The target is a DUF3368 domain-containing protein from Methanosarcinales, or possibly one domain of it.

Target sequence: MTIFAIDTCSLIALYYSGYLGIINKNADIVITKKIISELEDISAFTDDDGRAAEDVLRLLSGITIIETMPQSSGEEELIEVARQNKCDFIVSDDIRAIPKFKTVNSAIIFSSHLLYYMYRTGIISKEEGLVALEKMRIKRSWKENVIYIAGIQLFKSYELL

Starting nanobody sequence, numbered sequentially along the chain: QVQLQESGGGLVQAGGSLRLSCATSTHISSLYAVAWFRQAPGKEREFVAVLIIDEGKTDYANSVKNRFTISRDNAKNTVYLQMNSLKPEDTAVYYCAATQDFGAVKHRIFYVNWGQGTQVTVSS

Structure prediction before any mutation:
Amino acid sequence: MTIFAIDTCSLIALYYSGYLGIINKNADIVITKKIISELEDISAFTDDDGRAAEDVLRLLSGITIIETMPQSSGEEELIEVARQNKCDFIVSDDIRAIPKFKTVNSAIIFSSHLLYYMYRTGIISKEEGLVALEKMRIKRSWKENVIYIAGIQLFKSYELL
Amino acid sequence: QVQLQESGGGLVQAGGSLRLSCATSTHISSLYAVAWFRQAPGKEREFVAVLIIDEGKTDYANSVKNRFTISRDNAKNTVYLQMNSLKPEDTAVYYCAATQDFGAVKHRIFYVNWGQGTQVTVSS
């Protein structure tokens, strides 16, 4: 199965999409110890993100945790996972992290691109993917939803062909 | 919608060279990446080379490194694939593809604009 190494923010976004469980059943999700620690830190808060992080930790119990040398952030640990060739894709919604991931030979995508991948591989329908993107847009705290726009453009462009 | 048209394919003996062209219907600077893929009979389209437009960065599949070069001519709205030291295993239909969106530029499923393809046949 295709291996996705997913950062903390993207896991929460995919939880809000409603499809994190389906993705986990149909693809290999891998994370690092630092990403677990980041989810645990977020889950200590009583807001929506804290509840989402708590649910993500439950949904992902028993998934593969890739061992790395200790790093200061989940992002740095994902770079190391990619250096070890232990994933097919890195999933990160942090646009500022993209230049760092270009230093390793791996495919970096948004959470919305992962939903598109699930559609293209027949795991979800186009309508399910579009509904998932809308749920993410509603629940995201960002002022601009570049992740949503990138995903929508892919779904709509493929339909025309 | 970006229209893409490949040309320059043909029959060549092993060790020979070909240059493929990909004409784009829009200015190349409006694109994020242009890539070449190839498809042998019964196989999926596989990545060959990519040019990331704004950075001018190139990348290649391991099987073609140091033999193939991707380049561009902005005035002609054309991307090229120079193929040297050709081998029989390079025989395939070659496709150019373009995207306006960043992402996994080496993976075929993230490209929605494709040319019709040009056949390259390398004889021993």

All structures and changes in binding described here are computed predictions, not measurements.

## Variant 1: N113F

The starting design, which serves as the first baseline, has no reliable modelled pose, so N113 in its CDR3 has no assignable contacts. Relative to this baseline, N113F is predicted to weaken the interaction with the target. The variant's placement is equally uncertain, leaving no structural explanation, and the mutation is set aside.

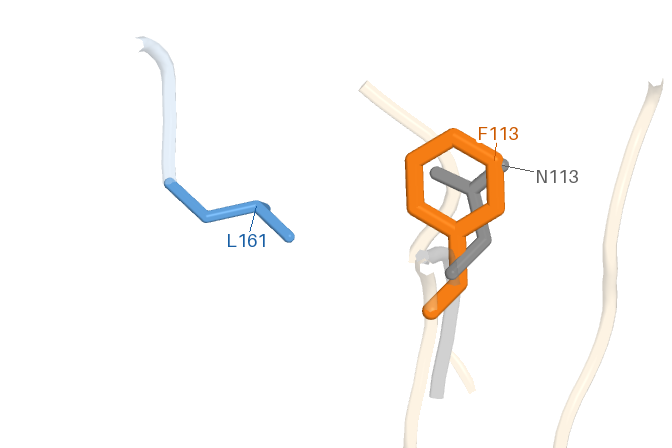
Binder mutation N113F beside target L161, with the old side chain in gray, the new one in orange and target residues in blue. Throughout, dashed lines are the polar contacts of just the one model drawn; the text goes by what most predictions agree on, which may be fewer bonds.

## Variant 2: D101Q

D101Q replaces an acidic CDR3 residue, whose partners are likewise unknown, with a longer, neutral amide. In the prediction, it renders the binder about as potent at binding the target as before. The pose remains unresolved, and D101 is retained.

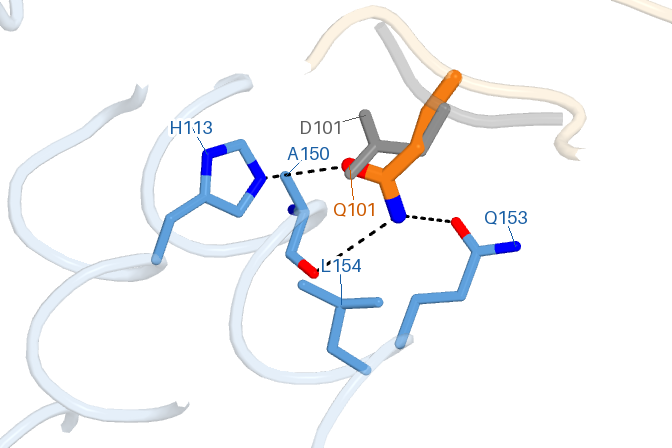
Binder mutation D101Q with target H113, A150, Q153 and L154.

## Variant 3: L31F

L31F puts an aromatic ring in CDR1, in place of a leucine whose contacts cannot be assigned. Given this mutation, predicted binding rises, and the variant becomes the baseline. The complex now adopts a defined pose, yet F31 makes no consistent contact with the target. Its benefit may be indirect, perhaps through the conformation of the binder's loops.

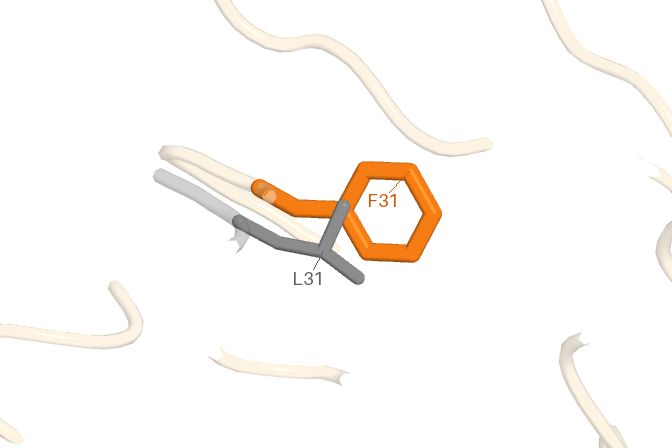
Binder mutation L31F, with no target residue near enough to be drawn.

## Variant 4: D101S

In the new baseline, binder D101 hydrogen bonds to target H113 and rests against both that residue and L154. The D101S variant is predicted to leave the binder about as able to bind the target, and it is not adopted. The pose shifts: serine touches only L154, while the backbone of binder F102 takes up a hydrogen bond to target H113. This exchange may offset the lost interaction.

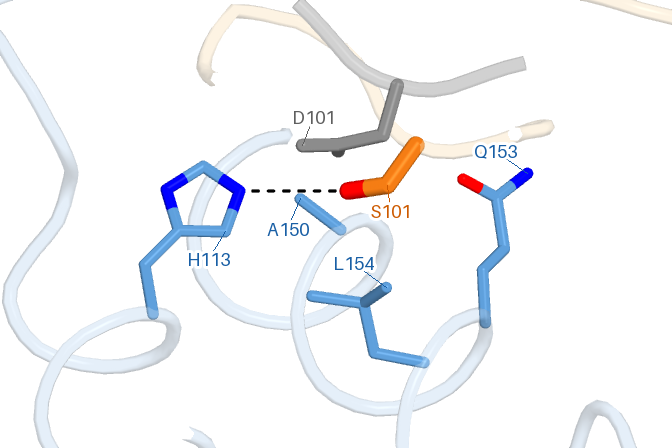
Binder mutation D101S with target H113, A150, Q153 and L154.

## Variant 5: I109T

I109T introduces a hydroxyl at a CDR3 position that lies against the target's helical residues Y117 and R120 and hydrogen bonds to R120 through its backbone. Relative to the baseline, the mutation makes the predicted interaction much weaker, and it is discarded. No dependable pose remains. Threonine keeps the branching of isoleucine but is smaller and more polar, so it probably covers the tyrosine ring and the arginine's aliphatic stem less well.

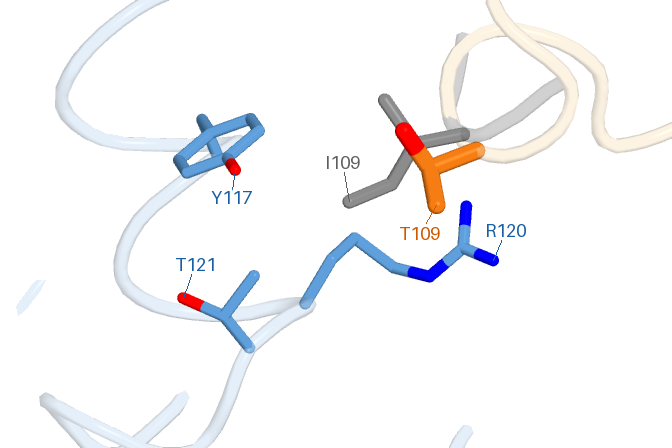
Binder mutation I109T, overlaid on the earlier design's pose, with target Y117, R120 and T121.

## Variant 6: H107L

Binder H107, also in CDR3, leans on F89 in a target strand. H107L is predicted to render the binder far less potent at binding the target, so histidine stays. The variant cannot be placed with confidence. Since leucine is the more hydrophobic residue, the flat ring or polar nitrogens of histidine may matter more here than nonpolar surface alone.

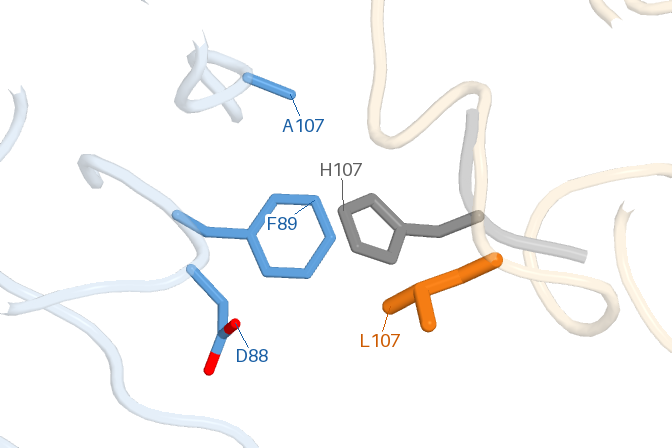
Binder mutation H107L with target D88, F89 and A107.

## Variant 7: G103L

G103L adds a side chain to a CDR3 glycine that only grazes target I108, I109 and H113. Given this mutation, modelled binding rises sharply, and the variant becomes the baseline. Leucine nestles against target I98, I109, F110 and H113, and the neighbouring binder residue F102 gains contact with target V146. The likely explanation is that leucine fills a largely hydrophobic hollow that glycine leaves empty.

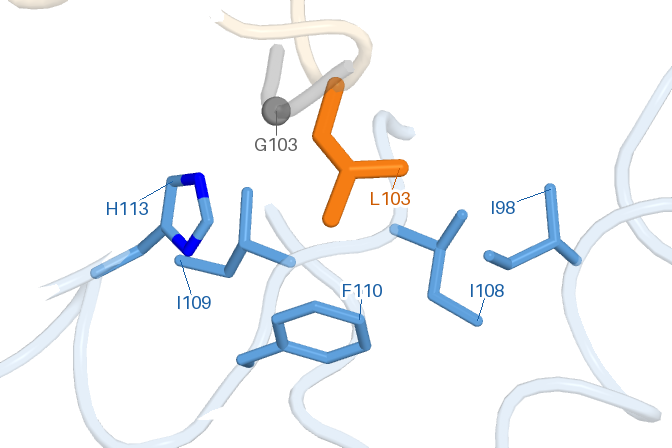
Binder mutation G103L with target I98, I108, I109, F110 and H113.

## Variant 8: F110H

Binder F110 in CDR3 is surrounded by target F89, I109, H113, Y116 and L154, a patch that joins strand and helix residues. The F110H variant is expected to leave the binder much less able to bind the target, and it is not kept. The model no longer settles on a pose. Histidine is aromatic, but its smaller, polar ring probably suits these mostly nonpolar surroundings poorly.

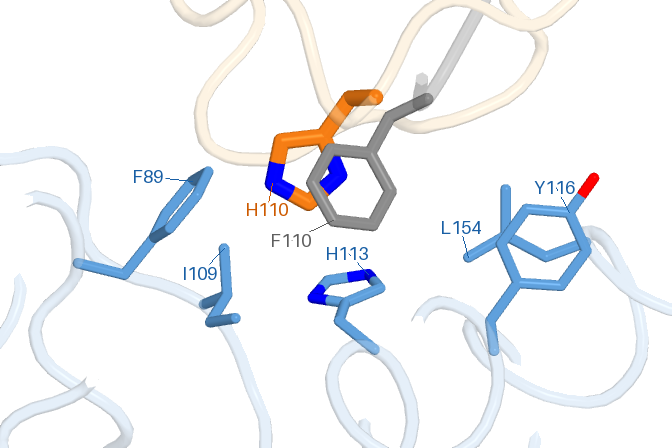
Binder mutation F110H with target F89, I109, H113, Y116 and L154.

## Variant 9: N113F

N113F is now made in a baseline carrying L31F and G103L, where binder N113 has no persistent partner on the target. Relative to this baseline, it makes the predicted interaction stronger, and it is carried forward. The new ring lies against target S157, Y158 and L161. Elsewhere, binder V2 and Q100 also reach L161, and the backbone of binder Y111 hydrogen bonds to target R120. The contrast with variant 1 suggests that the phenylalanine helps only once the rest of the loop is seated.

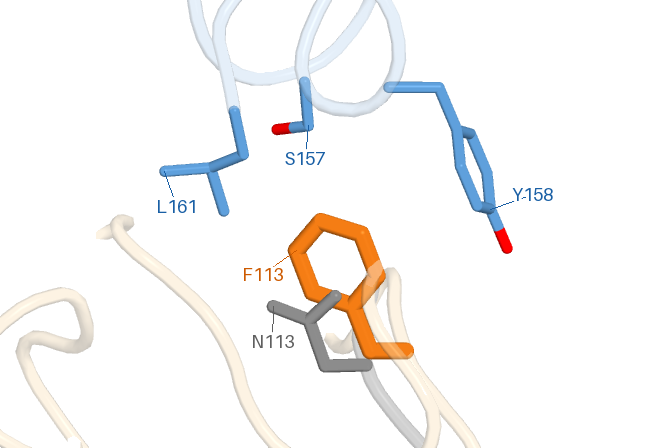
Binder mutation N113F with target S157, Y158 and L161.

## Variant 10: V112P

Binder V112 in CDR3 touches target S157 and Y158, and its backbone hydrogen bonds to Y158. V112P renders the binder neither clearly more nor clearly less potent in the prediction, so valine is retained. Proline keeps the hydrogen bond and the S157 contact, although packing against Y158 is lost, as is the contact between binder F110 and target L154. The backbone interaction may count for more here than the exact side chain.

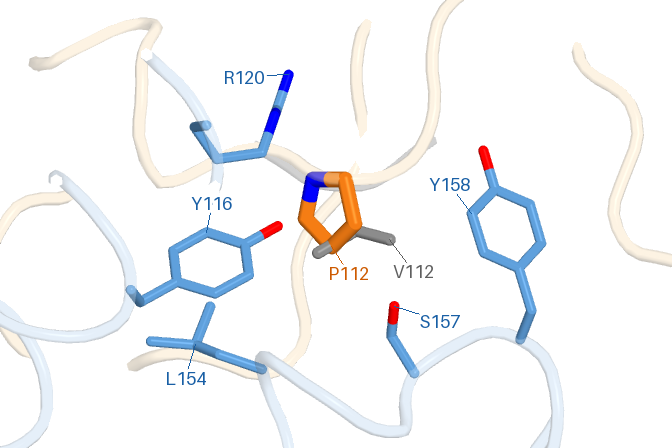
Binder mutation V112P with target Y116, R120, L154, S157 and Y158.

## Variant 11: F110L

F110L substitutes an aliphatic side chain for the binder ring that now contacts target F89, I109, H113, Y116, Y117 and L154. Given this mutation, predicted binding drops steeply, and the baseline stands. Leucine reaches only target H113, and the backbone hydrogen bond from binder I109 to target R120 disappears. Hydrophobicity alone appears insufficient: a broad, flat ring may be needed to span the patch and hold the adjacent backbone in place.

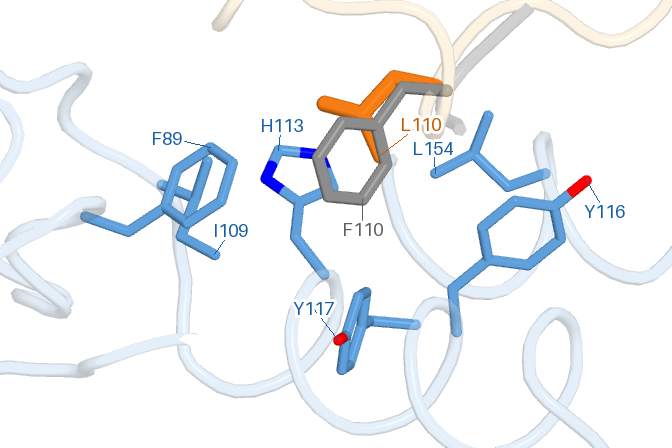
Binder mutation F110L with target F89, I109, H113, Y116, Y117 and L154.

## Variant 12: Q100Y

Binder Q100 in CDR3 sits against L161, the last residue of the target sequence. The Q100Y variant is predicted to leave the binder less able to bind the target, and it is dropped. Tyrosine meets target Q153 and S157 instead, while binder V2 loses target L161, binder F110 loses L154 and binder F113 loses S157. The bulkier ring seems to win its own contacts at the expense of the surrounding packing.

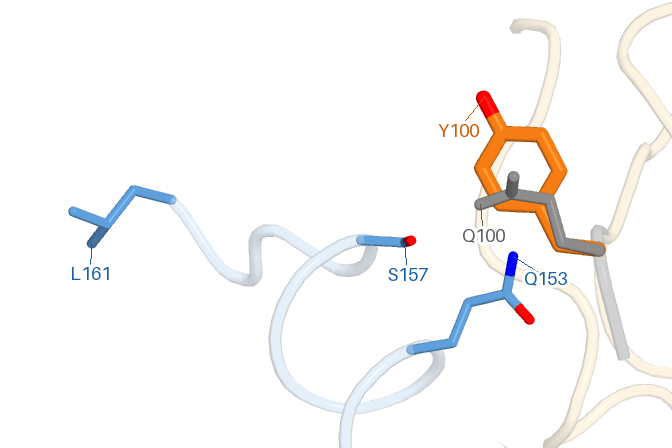
Binder mutation Q100Y with target Q153, S157 and L161.

## Variant 13: L103S

L103S places a small, polar residue where the binder's leucine contacts target I98, I109, F110 and H113. Relative to the baseline, it makes the modelled interaction far weaker, and leucine is kept. Serine hydrogen bonds to the backbone of target I108 but, of the former partners, retains only H113. The new bond apparently cannot compensate for vacating the hydrophobic hollow.

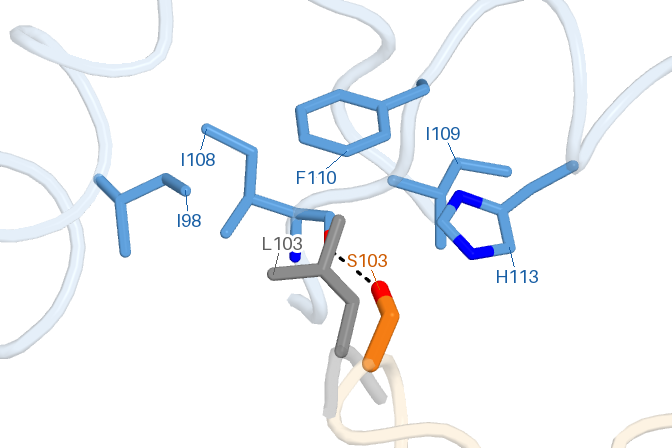
Binder mutation L103S with target I98, I108, I109, F110 and H113.

## Variant 14: F31L

F31L restores the original CDR1 residue, removing a phenylalanine that in the current baseline touches target L161. The reversion is predicted to render the binder less potent at binding the target, so F31 remains. Leucine finds no lasting contact, binder V2 and Q100 both lose L161, and binder F110 loses target L154. Together with variant 3, this suggests that F31 helps organize nearby binder residues, beyond any direct contact it makes.

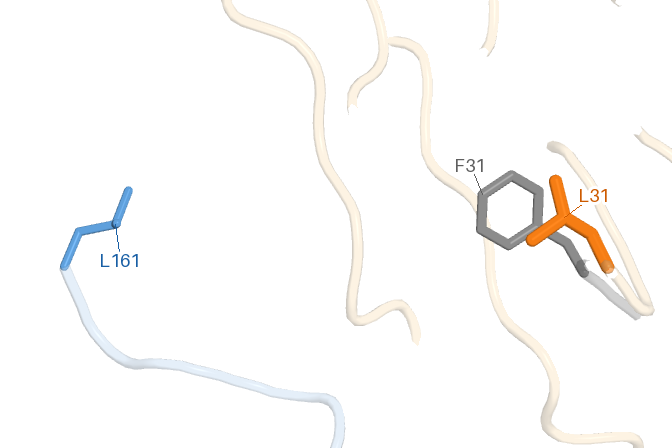
Binder mutation F31L with target L161.

## Variant 15: L103R

L103R brings a long, positively charged side chain to the site that binder L103 occupies among target I98, I109, F110 and H113. Given this mutation, computed binding falls markedly, and the variant is discarded. No credible pose emerges. Arginine is probably difficult to accommodate, as burying its charged group among nonpolar residues would mean stripping away water with little in return.

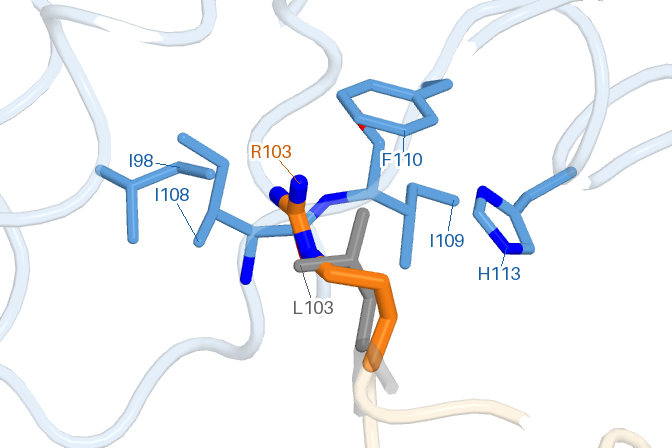
Binder mutation L103R with target I98, I108, I109, F110 and H113.

## Variant 16: F110W

F110W enlarges the binder ring that lies among target F89, I109, H113, Y116, Y117 and L154. The variant is expected to leave the binder far less able to bind the target, and phenylalanine stays. Tryptophan maintains contact with target F89, I109 and H113 but loses Y116, Y117 and L154. Taken with the histidine and leucine results, this points to a site that selects for size and shape as well as nonpolar character.

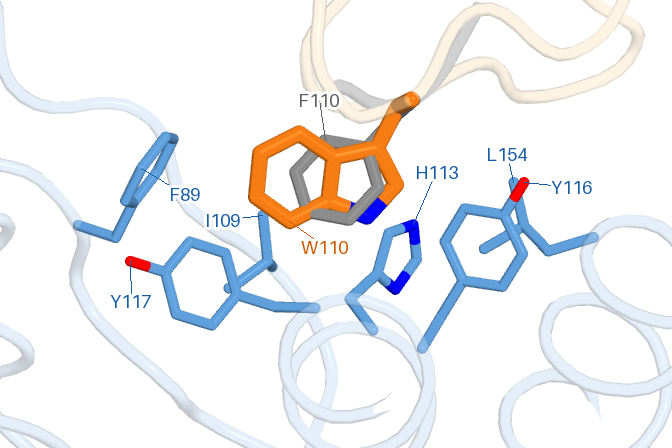
Binder mutation F110W with target F89, I109, H113, Y116, Y117 and L154.

## Variant 17: L103E

L103E introduces a negative charge in place of the binder leucine that contacts target I98, I109, F110 and H113. Relative to the baseline, it makes the predicted interaction much weaker, and it is not adopted. Glutamate still reaches target I98, F110 and H113 but loses target I109, and binder F110 parts from target L154. Much of the contact survives, so the penalty probably comes from burying a carboxylate.

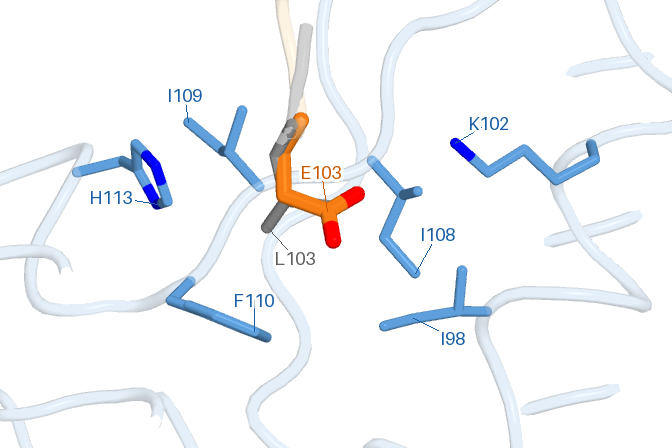
Binder mutation L103E with target I98, K102, I108, I109, F110 and H113.

## Variant 18: D101S

D101S is made again, this time with G103L and N113F present. Binder D101 still hydrogen bonds to target H113 and touches both H113 and L154. The mutation is predicted to render the binder more potent at binding the target, and it is carried forward. Serine preserves the hydrogen bond, although the aspartate's packing is lost, along with the contact between binder F110 and target L154. These contacts do not explain the gain. A neutral hydroxyl may be easier to bury than a carboxylate, with an advantage that, given variant 4, depends on the rest of the loop.

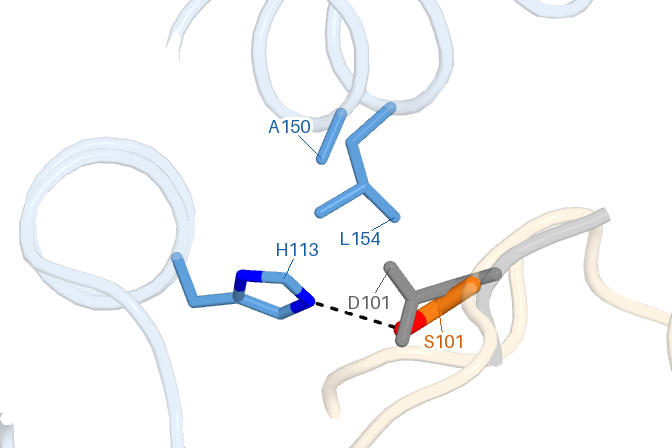
Binder mutation D101S with target H113, A150 and L154.

## The final design

The best design overall combines L31F, D101S, G103L and N113F. It has a confidently modelled interface and is predicted to bind far better than the starting nanobody.

Final sequence: QVQLQESGGGLVQAGGSLRLSCATSTHISSFYAVAWFRQAPGKEREFVAVLIIDEGKTDYANSVKNRFTISRDNAKNTVYLQMNSLKPEDTAVYYCAATQSFLAVKHRIFYVFWGQGTQVTVSS

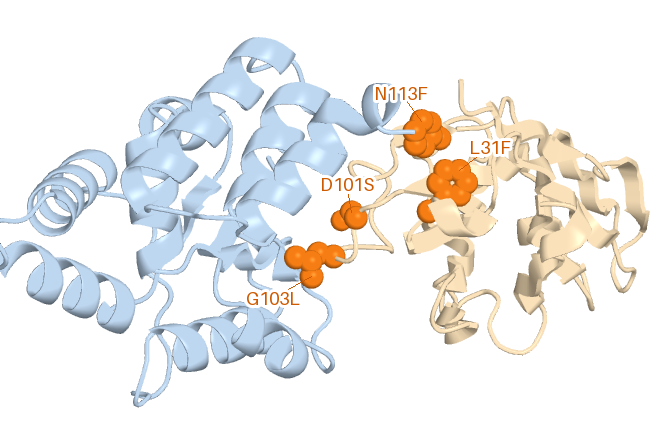
The whole final complex, with the target in pale blue, the binder in pale orange and the side chains that differ from the start as orange spheres.

The predictions favor a largely hydrophobic CDR3 fitted closely to the target's strands and helices. Binder position 103 calls for a nonpolar side chain such as leucine, filling the hollow formed by target I98, I108, I109, F110 and H113. Binder position 110 favors phenylalanine, set against target F89, I109, H113, Y116 and Y117. Nearby, the model prefers histidine at binder 107, beside target F89 and A107, and isoleucine at binder 109, against target Y117 and R120.

Phenylalanines at binder 31 and 113 are favored around target L161, together with binder V2 and Q100. Hydrogen bonds complete the modelled interface: binder S101 pairs with target H113, binder Q100 with target S157, the backbones of binder I109 and Y111 with target R120, and the backbone of binder V112 with target Y158. Binder position 112 tolerates proline as well as valine.

The predictions disfavor glycine, serine or either charge at binder 103; histidine, leucine or tryptophan at 110; threonine at 109; leucine at 107 or 31; and tyrosine at 100. They favor N113F and D101S only in baselines where the hollow at 103 is already filled, which suggests securing the hydrophobic core first and then revisiting mutations around it.